Mutating an antibody Fv against an anti-sigma factor antagonist

The target is an anti-sigma factor antagonist from Actinomycetes.

Target sequence: MGLWVGSEVFNGWRVVAVVGELDFDTVPMLATRLEEDVTGGWAVLDLGGVTFMTSAGLALLLEWHRRLAEKGGALRIAAPQAQVLRLFALADVVHVLDVRGTTQEACG

Starting Fv, with its heavy (H:) and light (L:) chains each numbered sequentially: VH: QVQLQESGPGLVKPSETLSLTCTVSGFSVKDPDLHWVRQAPGKGLEWLGVITPYGSTYYNTPFTSRLTISVDTSKNQFSLKLSSVTAADTAVYYCARGGTRYFKHWGQGTLVTVSS VL: EIVLTQSPDFQSVTPKEKVTITCRASQSIGALLHWYQQKPDQSPKLLIKHGDELQSGIPSRFSGSGSGTDFTLTINSLEAEDAATYYCQQQASQPFTFGQGTKLEIK

Predicted complex (target, then binder):
């Protein structure tokens, strides 16, 4: 079970792509890459490769949403799979997280 | 236009260090994950490693003791050094810009021959 | 390490025919498999990403399918320019690995 994280800049946004499962054991790897790579205020977290997410993963997303908003920027969520969207709905955070269908839309 | 171009000596003697530079244009080396991939003549592709925007490196297991990937932001270049080479290291070496989950942009490749 | 095994290693094909190339992963990789085309003396070119997403600028005769461990690249009506070596590649887990390649030649 591997989690890996890649990043690039697209259209002025730091795009961080996550592949694998986001749970208690793997969230620290994503957290580290976010601290290392997201130095500005504008980031997209591409969840298209995330097959499973727990509340630990969601907590990290909400922390970074708040952190970037405090800098006058934004975090956007791109391409979450249905099971991740369901987690967002169950936790009642759909109105908090700025979710877009594709990375291109999220960088628009 | 996004472009990557490998450069360096085409011939390296056994036991010496293979050293290559990738010069990029159309983007900054600080922006994406940057990769090296190689292909021995008549063989398939082998991922060597990656350097992140922060400067962290991850190497394929056989190369962890011999491979160094580095970046020079002032020249918009990143580099590969592979120490203690043998004939088995003869290959075409490619630099590649990582998309978030795939390799969209590749350099043209440069052949390095390890021979006495 | 995830091993990708392609089949066939080599195929000689007639223009206009349908060609199918398979890639099998040694463990599940979800949809995190990509296909590249490599012509002689050229760098690889991305064709299909995420198992079935056609890369911009690639002809619609190319398609991909599969998830988990079994993936297929299909060329629905082969053109002479499609003679090349095709590689699958996974980015589900480091180290990133490639299949051994499938060489297509035109009869």
């Amino acid at each position: 079970m591997g989690l890996w994280v890649g990043s690039e800049v697209f259209n002025g946004w730091r795009v961080v792509a996550v592949v694998g499962e986001l749970d208690f054991d793997t969230v620290p790897m994503l957290a580290t890459r976010l601290e290392e790579d997201v130095t500005g205020g504008w980031a997209v977290l591409d969840l298209g490769g995330v097959t499973f997410m727990t509340s630990a993963g969601l907590a990290l997303l909400l922390e970074w949403h708040r952190r970037l908003a405090e800098k006058g920027g934004a975090l956007r969520i791109a391409a979450p799979q249905a099971q991740v969207l369901r987690l967002f709905a169950l936790a009642d955070v759909v109105h908090v997280l700025d979710v877009r269908g594709t990375t291109q839309e999220a960088c628009g | 236009q996004v472009q990557l171009q490998e450069s360096g000596p085409g011939l390296v003697k056994p036991s010496e260090t293979l050293s290559l530079t990738c010069t990029v244009s159309g983007f900054s080396v600080k922006d994406p994950d940057l990769h090296w991939v190689r292909q021995a003549p008549g063989k398939g592709l082998e991922w060597l490693g990656v350097i992140t925007p922060y400067g962290s490196t991850y190497y394929n297991t056989p190369f962890t003791s011999r491979l160094t990937i580095s970046v020079d932001t002032s020249k918009n270049q990143f580099s590969l050094k592979l120490s203690s080479v043998t004939a088995a290291d003869t290959a075409v070496y490619y630099c590649a810009r990582g998309g978030t989950r795939y390799f969209k942009h590749w350099g043209q490749g440069t052949l390095v021959t390890v021979s006495s | 390490e995830i091993v990708l095994t392609q089949s066939p290693d080599f195929q000689s094909v007639t223009p206009k025919e349908k060609v199918t190339i398979t890639c099998r992963a040694s463990q599940s990789i979800g949809a995190l498999l990509h296909w590249y085309q490599q012509k002689p003396d050229q760098s690889p070119k991305l064709l299909i990403k995420h198992g079935d997403e056609l890369q911009s600028g690639i002809p619609s005769r190319f398609s991909g399918s599969g998830s988990g461990t079994d993936f297929t690249l299909t060329i629905n009506s082969l053109e002479a320019e499609d003679a090349a070596t095709y590689y699958c590649q996974q980015q589900a887990s480091q180290p990133f690995t490639f299949g051994q390649g499938t060489k297509l030649e035109i009869k």

All structures and binding effects described here are computed predictions, untested by experiment.

The first variant carries L:A31N in CDR-L1, where the alanine has no steady contact with the target. In terms of predicted binding, the mutation makes the Fv superior to the starting design. The asparagine finds no steady partner either, so the contacts do not explain the gain. This variant becomes the parent, the best design so far, on which further mutations are made.

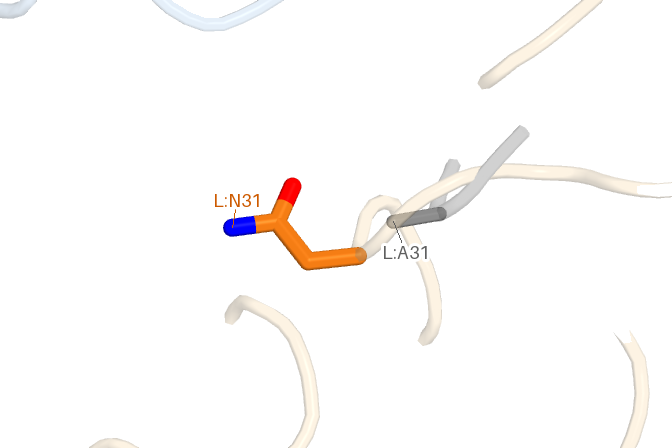
L:A31N is shown with the old side chain gray and the new one orange; target residues, blue in close-ups, are too distant to appear here. Dashes in these pictures mark polar contacts in a single prediction; a bond that most other predictions lack is treated as absent in the text.

L:Q94Y replaces a CDR-L3 glutamine that only grazes target Trp4. This variant should bind far less tightly than the parent. The model cannot place it reliably on the target, leaving the cause unclear, and the glutamine stays.

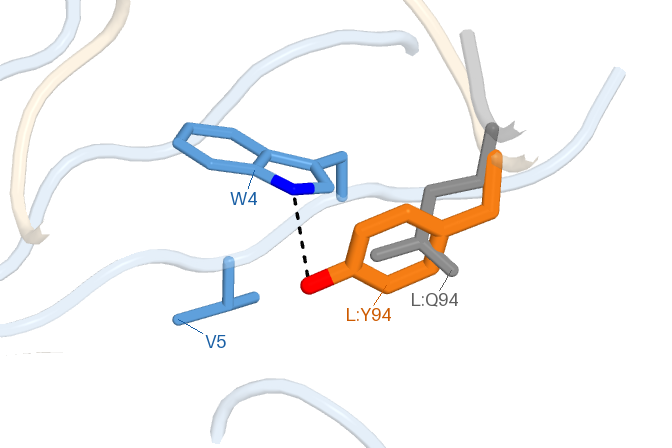
L:Q94Y is shown with target Trp4 and Val5.

H:K104D reverses the charge of a CDR-H3 lysine that forms a salt bridge with target Glu8. Binding probably improves, and the mutation joins the parent. The aspartate sits near the like charge of Glu8, normally a penalty, and H:Arg101 loses contact with target Val19. However, H:Thr100 gains a hydrogen bond to Glu8 and H:Pro53 settles against target Ser7, which may outweigh those costs.

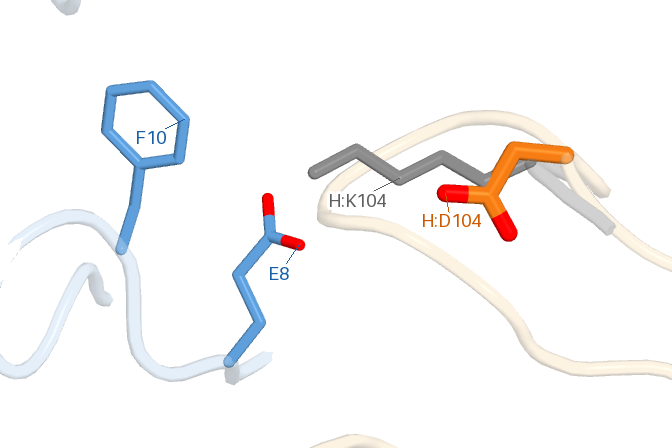
H:K104D is shown with target Glu8 and Phe10.

L:Q94Y is tried on this new parent, in which the glutamine rests against target Trp4. The prediction is that it reduces binding. The tyrosine only skims target Trp4 and Val5, suggesting that its ring fits less snugly here than the glutamine, which is kept.

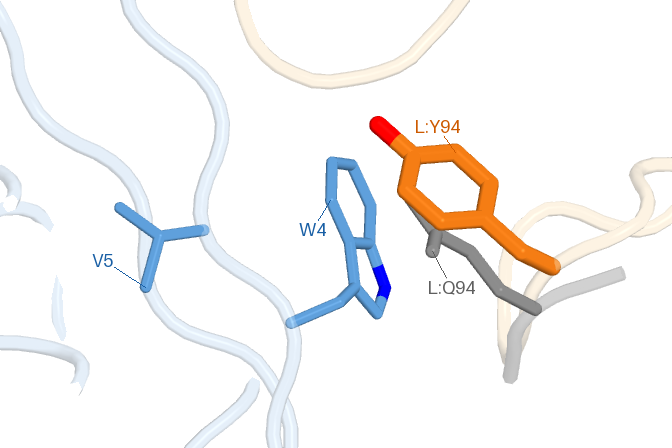
L:Q94Y appears beside target Trp4 and Val5.

H:P53R/L:F96I changes a CDR-H2 proline lying against target Ser7 and a CDR-L3 phenylalanine lying against target Trp4. With both introduced, predicted affinity falls steeply, and the parent stands. No dependable bound structure emerges. Losing either the proline's rigidity or the aromatic contact could be responsible.

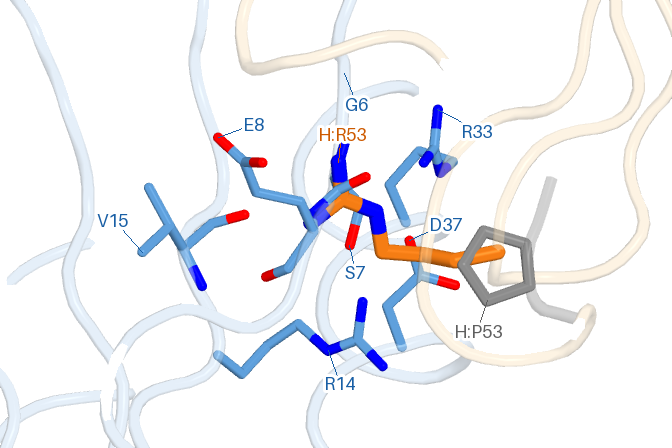
H:P53R is overlaid on the parent's pose, near target Ser7, Arg14, Arg33 and Asp37.

H:D31E lengthens a CDR-H1 aspartate that touches target Val9 and makes a backbone hydrogen bond to target Arg14. This presumably leaves binding on par with the parent. Glutamate preserves the charge and both contacts, although H:Thr100 loses a hydrogen bond to target Glu8. The aspartate is retained.

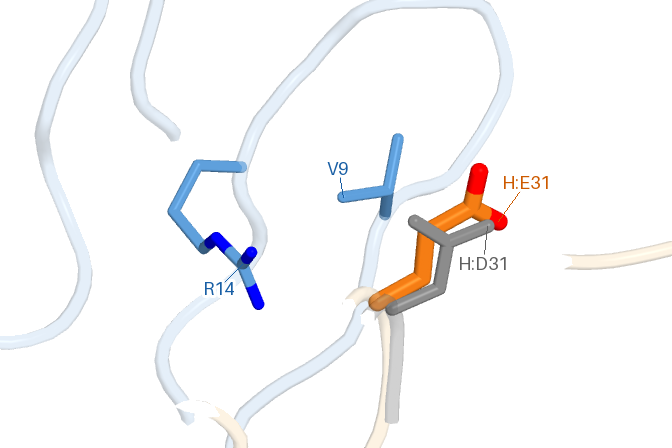
H:D31E is shown with target Val9 and Arg14.

H:D31Q puts a neutral amide in place of the same aspartate, next to target Val9 and Arg14. The variant should bind less tightly than the parent and is set aside. Both contacts survive, so the contrast with the similarly sized glutamate suggests that negative charge matters, perhaps through longer-range attraction to Arg14.

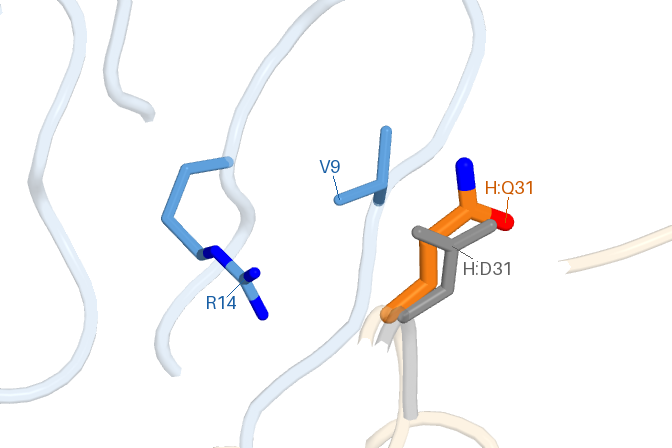
H:D31Q is shown with target Val9 and Arg14.

H:G98Q/L:L32S replaces a CDR-H3 glycine with no steady target contact and a CDR-L1 leucine resting on target Val19. Binding probably improves, and both mutations are carried forward. H:Gln98 now reaches target Trp4, while the small L:Ser32 hardly meets Val19 and H:Arg101 regains contact there. H:Thr100 shifts its packing from target Glu8, Val15 and Ala17 to Asp46, and H:Asp33 comes near the like charge of target Asp37. Fuller coverage of Trp4 is a plausible benefit, but neither mutation is tested alone.

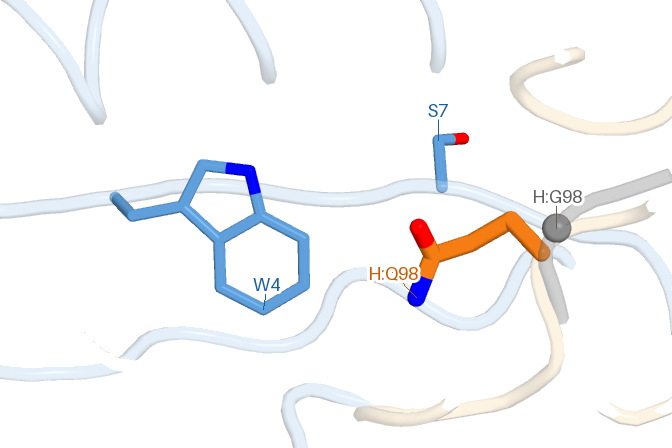
H:G98Q is shown with target Trp4 and Ser7.

H:P53Q/L:F96M puts flexible side chains in place of the proline on target Ser7 and the phenylalanine on target Trp4. The predicted effect is a large reduction in binding, so the parent is unchanged. As with H:P53R/L:F96I, the bound arrangement is uncertain. At least one of the two rings seems important, though paired mutations cannot say which.

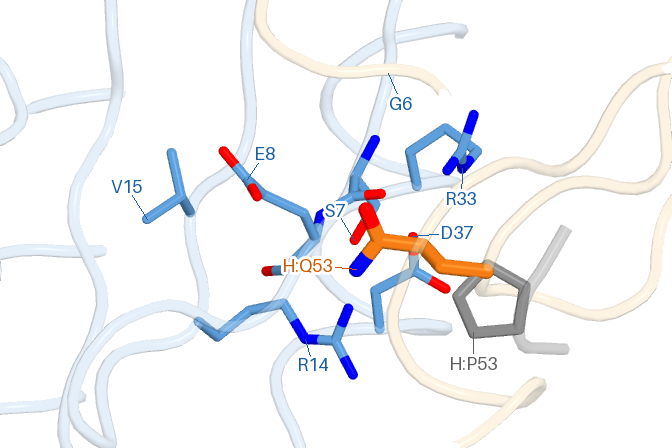
H:P53Q is overlaid on the parent's pose, near target Ser7, Arg14, Arg33 and Asp37.

H:D31W/H:D33W exchanges two CDR-H1 aspartates for tryptophans. H:Asp31 contacts target Val9 and Arg14, while H:Asp33 touches target Gly6, pairs backbone to backbone with Ser7 and forms a salt bridge with Arg33, close to Asp37. With these mutations, computed affinity drops sharply, and both aspartates stay. The model gives no trustworthy placement, but tryptophan cannot form the salt bridge, and its bulk may obstruct the backbone pairing.

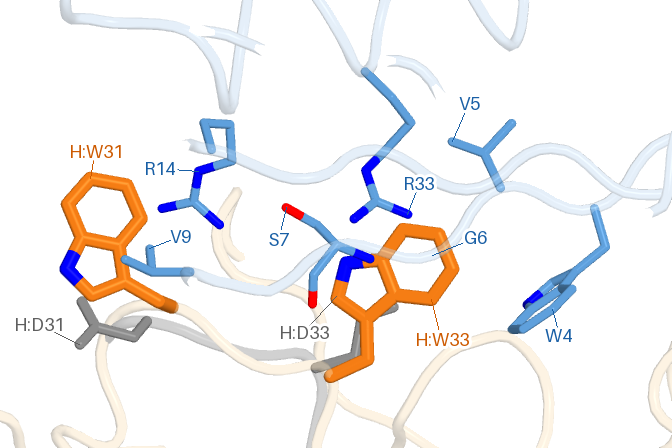
H:D31W/H:D33W is overlaid on the parent's pose, near target Gly6, Ser7, Val9, Arg14 and Arg33.

H:P32Y alters the proline between those aspartates, which leans on target Glu8. This presumably makes the Fv a weaker binder than the parent, and it is not kept. The tyrosine maintains the Glu8 contact, and both it and H:Asp31 gain hydrogen bonds to the backbone of target Val9. Meanwhile, L:Asn31 loses a hydrogen bond that it makes in this parent to the backbone of target Gly48. Local gains may therefore come at the expense of fit elsewhere.

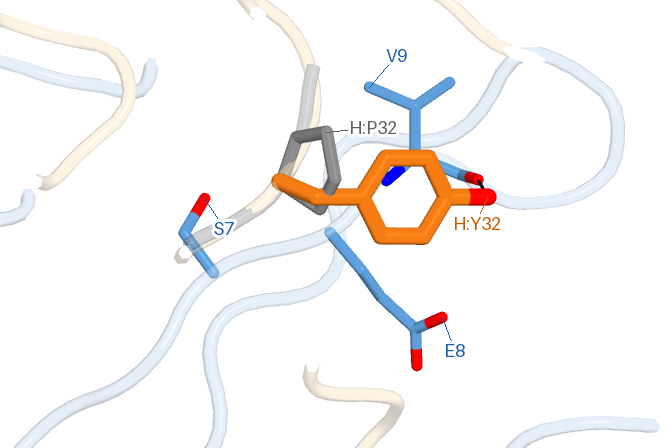
H:P32Y is shown with target Ser7, Glu8 and Val9.

L:Q94Y is now made on the parent containing H:G98Q/L:L32S, where the glutamine still lies against target Trp4. This variant should bind more tightly, and it becomes the parent. The tyrosine both presses against Trp4 and hydrogen-bonds to it. Since the same mutation fared worse on earlier parents, its value seems to depend on its surroundings, possibly on H:Gln98 meeting the same tryptophan.

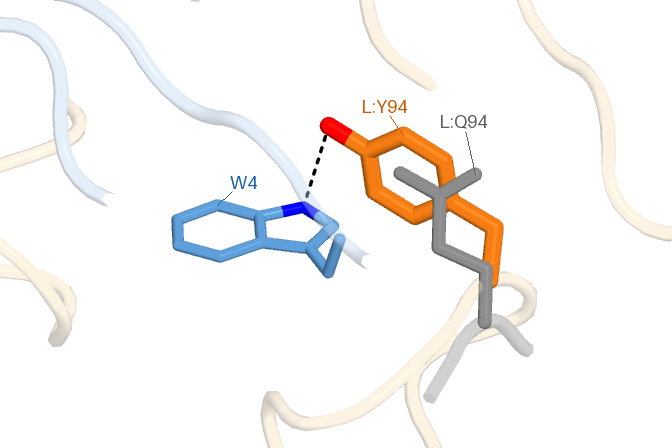
L:Q94Y is shown with target Trp4.

H:D31L/H:D33H replaces the aspartate beside target Val9 and Arg14 and the one engaging target Gly6, Ser7 and Arg33. Binding probably deteriorates greatly, and the pair is dropped. No reliable complex is obtained. These side chains are smaller than tryptophan, so lost negative charge is a more economical explanation for both double mutants than bulk alone.

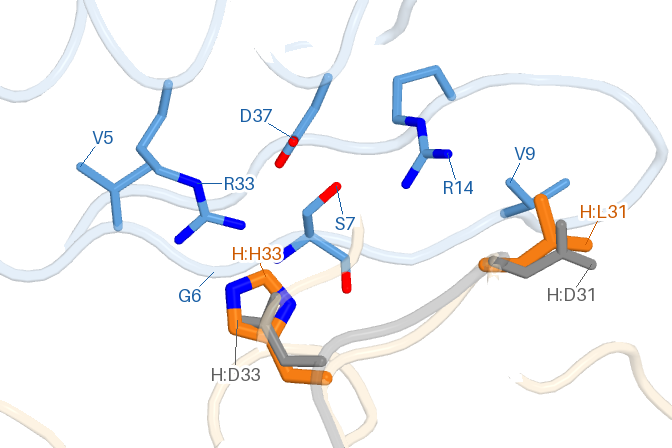
H:D31L/H:D33H is overlaid on the parent's pose, near target Ser7, Val9, Arg14, Arg33 and Asp37.

L:Y94V substitutes a small branched side chain for the tyrosine that contacts and hydrogen-bonds to target Trp4. The prediction is much weaker binding, so tyrosine remains. Valine still touches Trp4, and H:Tyr58 joins it, but the hydrogen bond and the H:Gln98 contact with Trp4 both disappear. Hydrophobic contact alone appears insufficient at this position.

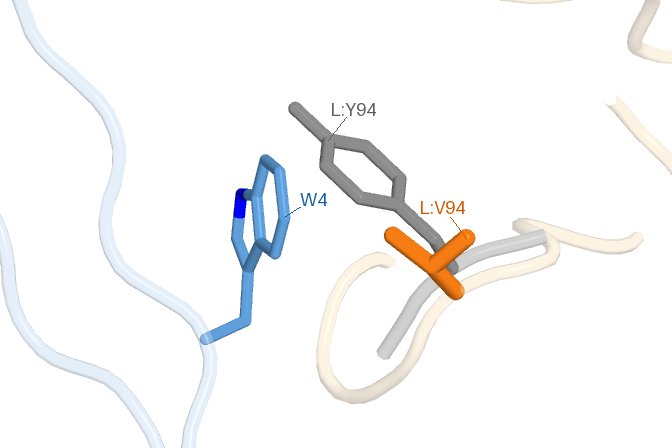
L:Y94V is shown with target Trp4.

H:D31E returns on the current parent, whose aspartate still meets target Val9 and Arg14. With glutamate introduced, expected affinity holds about steady. Both contacts persist, while H:Pro53 slips away from target Ser7. Either acid again seems acceptable, and the parent is unchanged.

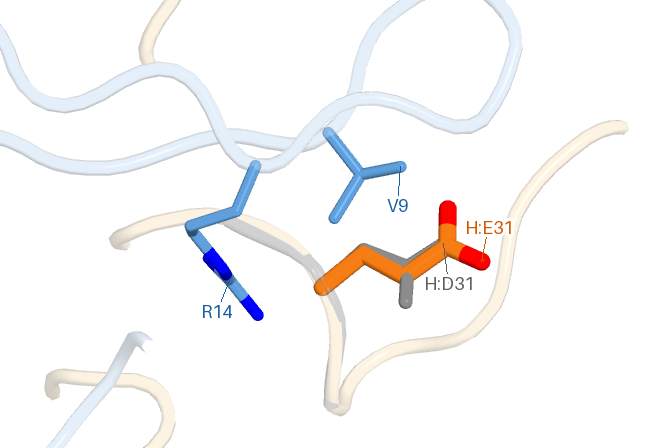
H:D31E appears beside target Val9 and Arg14.

H:Y54G/H:T100R removes a CDR-H2 ring resting on target Glu36 and replaces the CDR-H3 threonine that hydrogen-bonds to target Glu8 and touches Asp46. In terms of binding, the pair presumably makes the Fv far inferior to the parent, and it is discarded. H:Arg100 forms a salt bridge with Glu8 and reaches target Thr103, and H:Arg101 adds contacts with target Trp4 and Gly48. However, H:Gly54 scarcely reaches target Glu36 and Asp37, H:Pro53 leaves target Ser7, and hydrogen bonds from H:Asp33 to Ser7 and from L:Asn31 to Gly48 are lost. These losses may outweigh the gains, though neither mutation can be blamed separately.

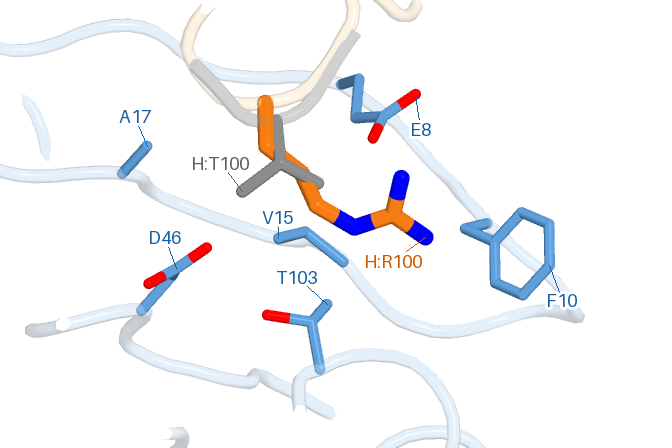
H:T100R is shown with target Glu8, Phe10, Val15, Ala17, Asp46 and Thr103.

The best design overall carries H:G98Q/H:K104D/L:A31N/L:L32S/L:Q94Y. It is predicted to bind far better than the starting Fv, and its interface is modeled with confidence.

Final sequence: VH: QVQLQESGPGLVKPSETLSLTCTVSGFSVKDPDLHWVRQAPGKGLEWLGVITPYGSTYYNTPFTSRLTISVDTSKNQFSLKLSSVTAADTAVYYCARQGTRYFDHWGQGTLVTVSS VL: EIVLTQSPDFQSVTPKEKVTITCRASQSIGNSLHWYQQKPDQSPKLLIKHGDELQSGIPSRFSGSGSGTDFTLTINSLEAEDAATYYCQQQASYPFTFGQGTKLEIK

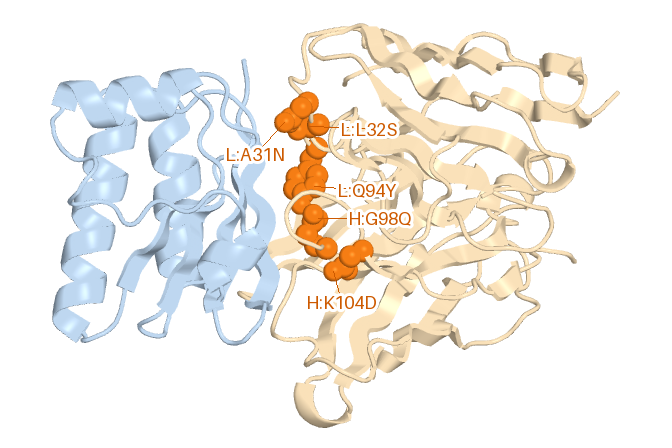
The final complex shows the target in pale blue and the Fv in pale orange, with side chains that differ from the start as orange spheres.

The predictions favor a binder that surrounds target Trp4 with an aromatic ring at H-bond-capable L:Tyr94, a second ring at L:Phe96, and the amide side chain of H:Gln98, introduced together with the small L:Ser32. Along the target strand from Gly6 to Val9, they favor an acid at H:31, proline at H:32, and H:Asp33, which pairs with the strand's backbone and bridges to target Arg33. H:Pro53 and H:Tyr54 cover target Asp37 and Glu36 on the neighboring helix. Polar side chains complete the site: H:Thr100 bonds to target Glu8, H:Arg101 bridges to target Asp46, and L:Asn31 bonds to the backbone of target Gly48. At H:104, aspartate is preferred to lysine despite the nearby target Glu8.

The predictions argue against neutralizing the CDR-H1 acids, placing tyrosine at H:32 or valine at L:94, replacing H:Pro53 and L:Phe96 together, or combining H:Y54G with H:T100R. They also suggest judging each mutation within its whole interface, because an added salt bridge or hydrogen bond can accompany weaker predicted binding, and a side chain disfavored on one parent can be favored on another.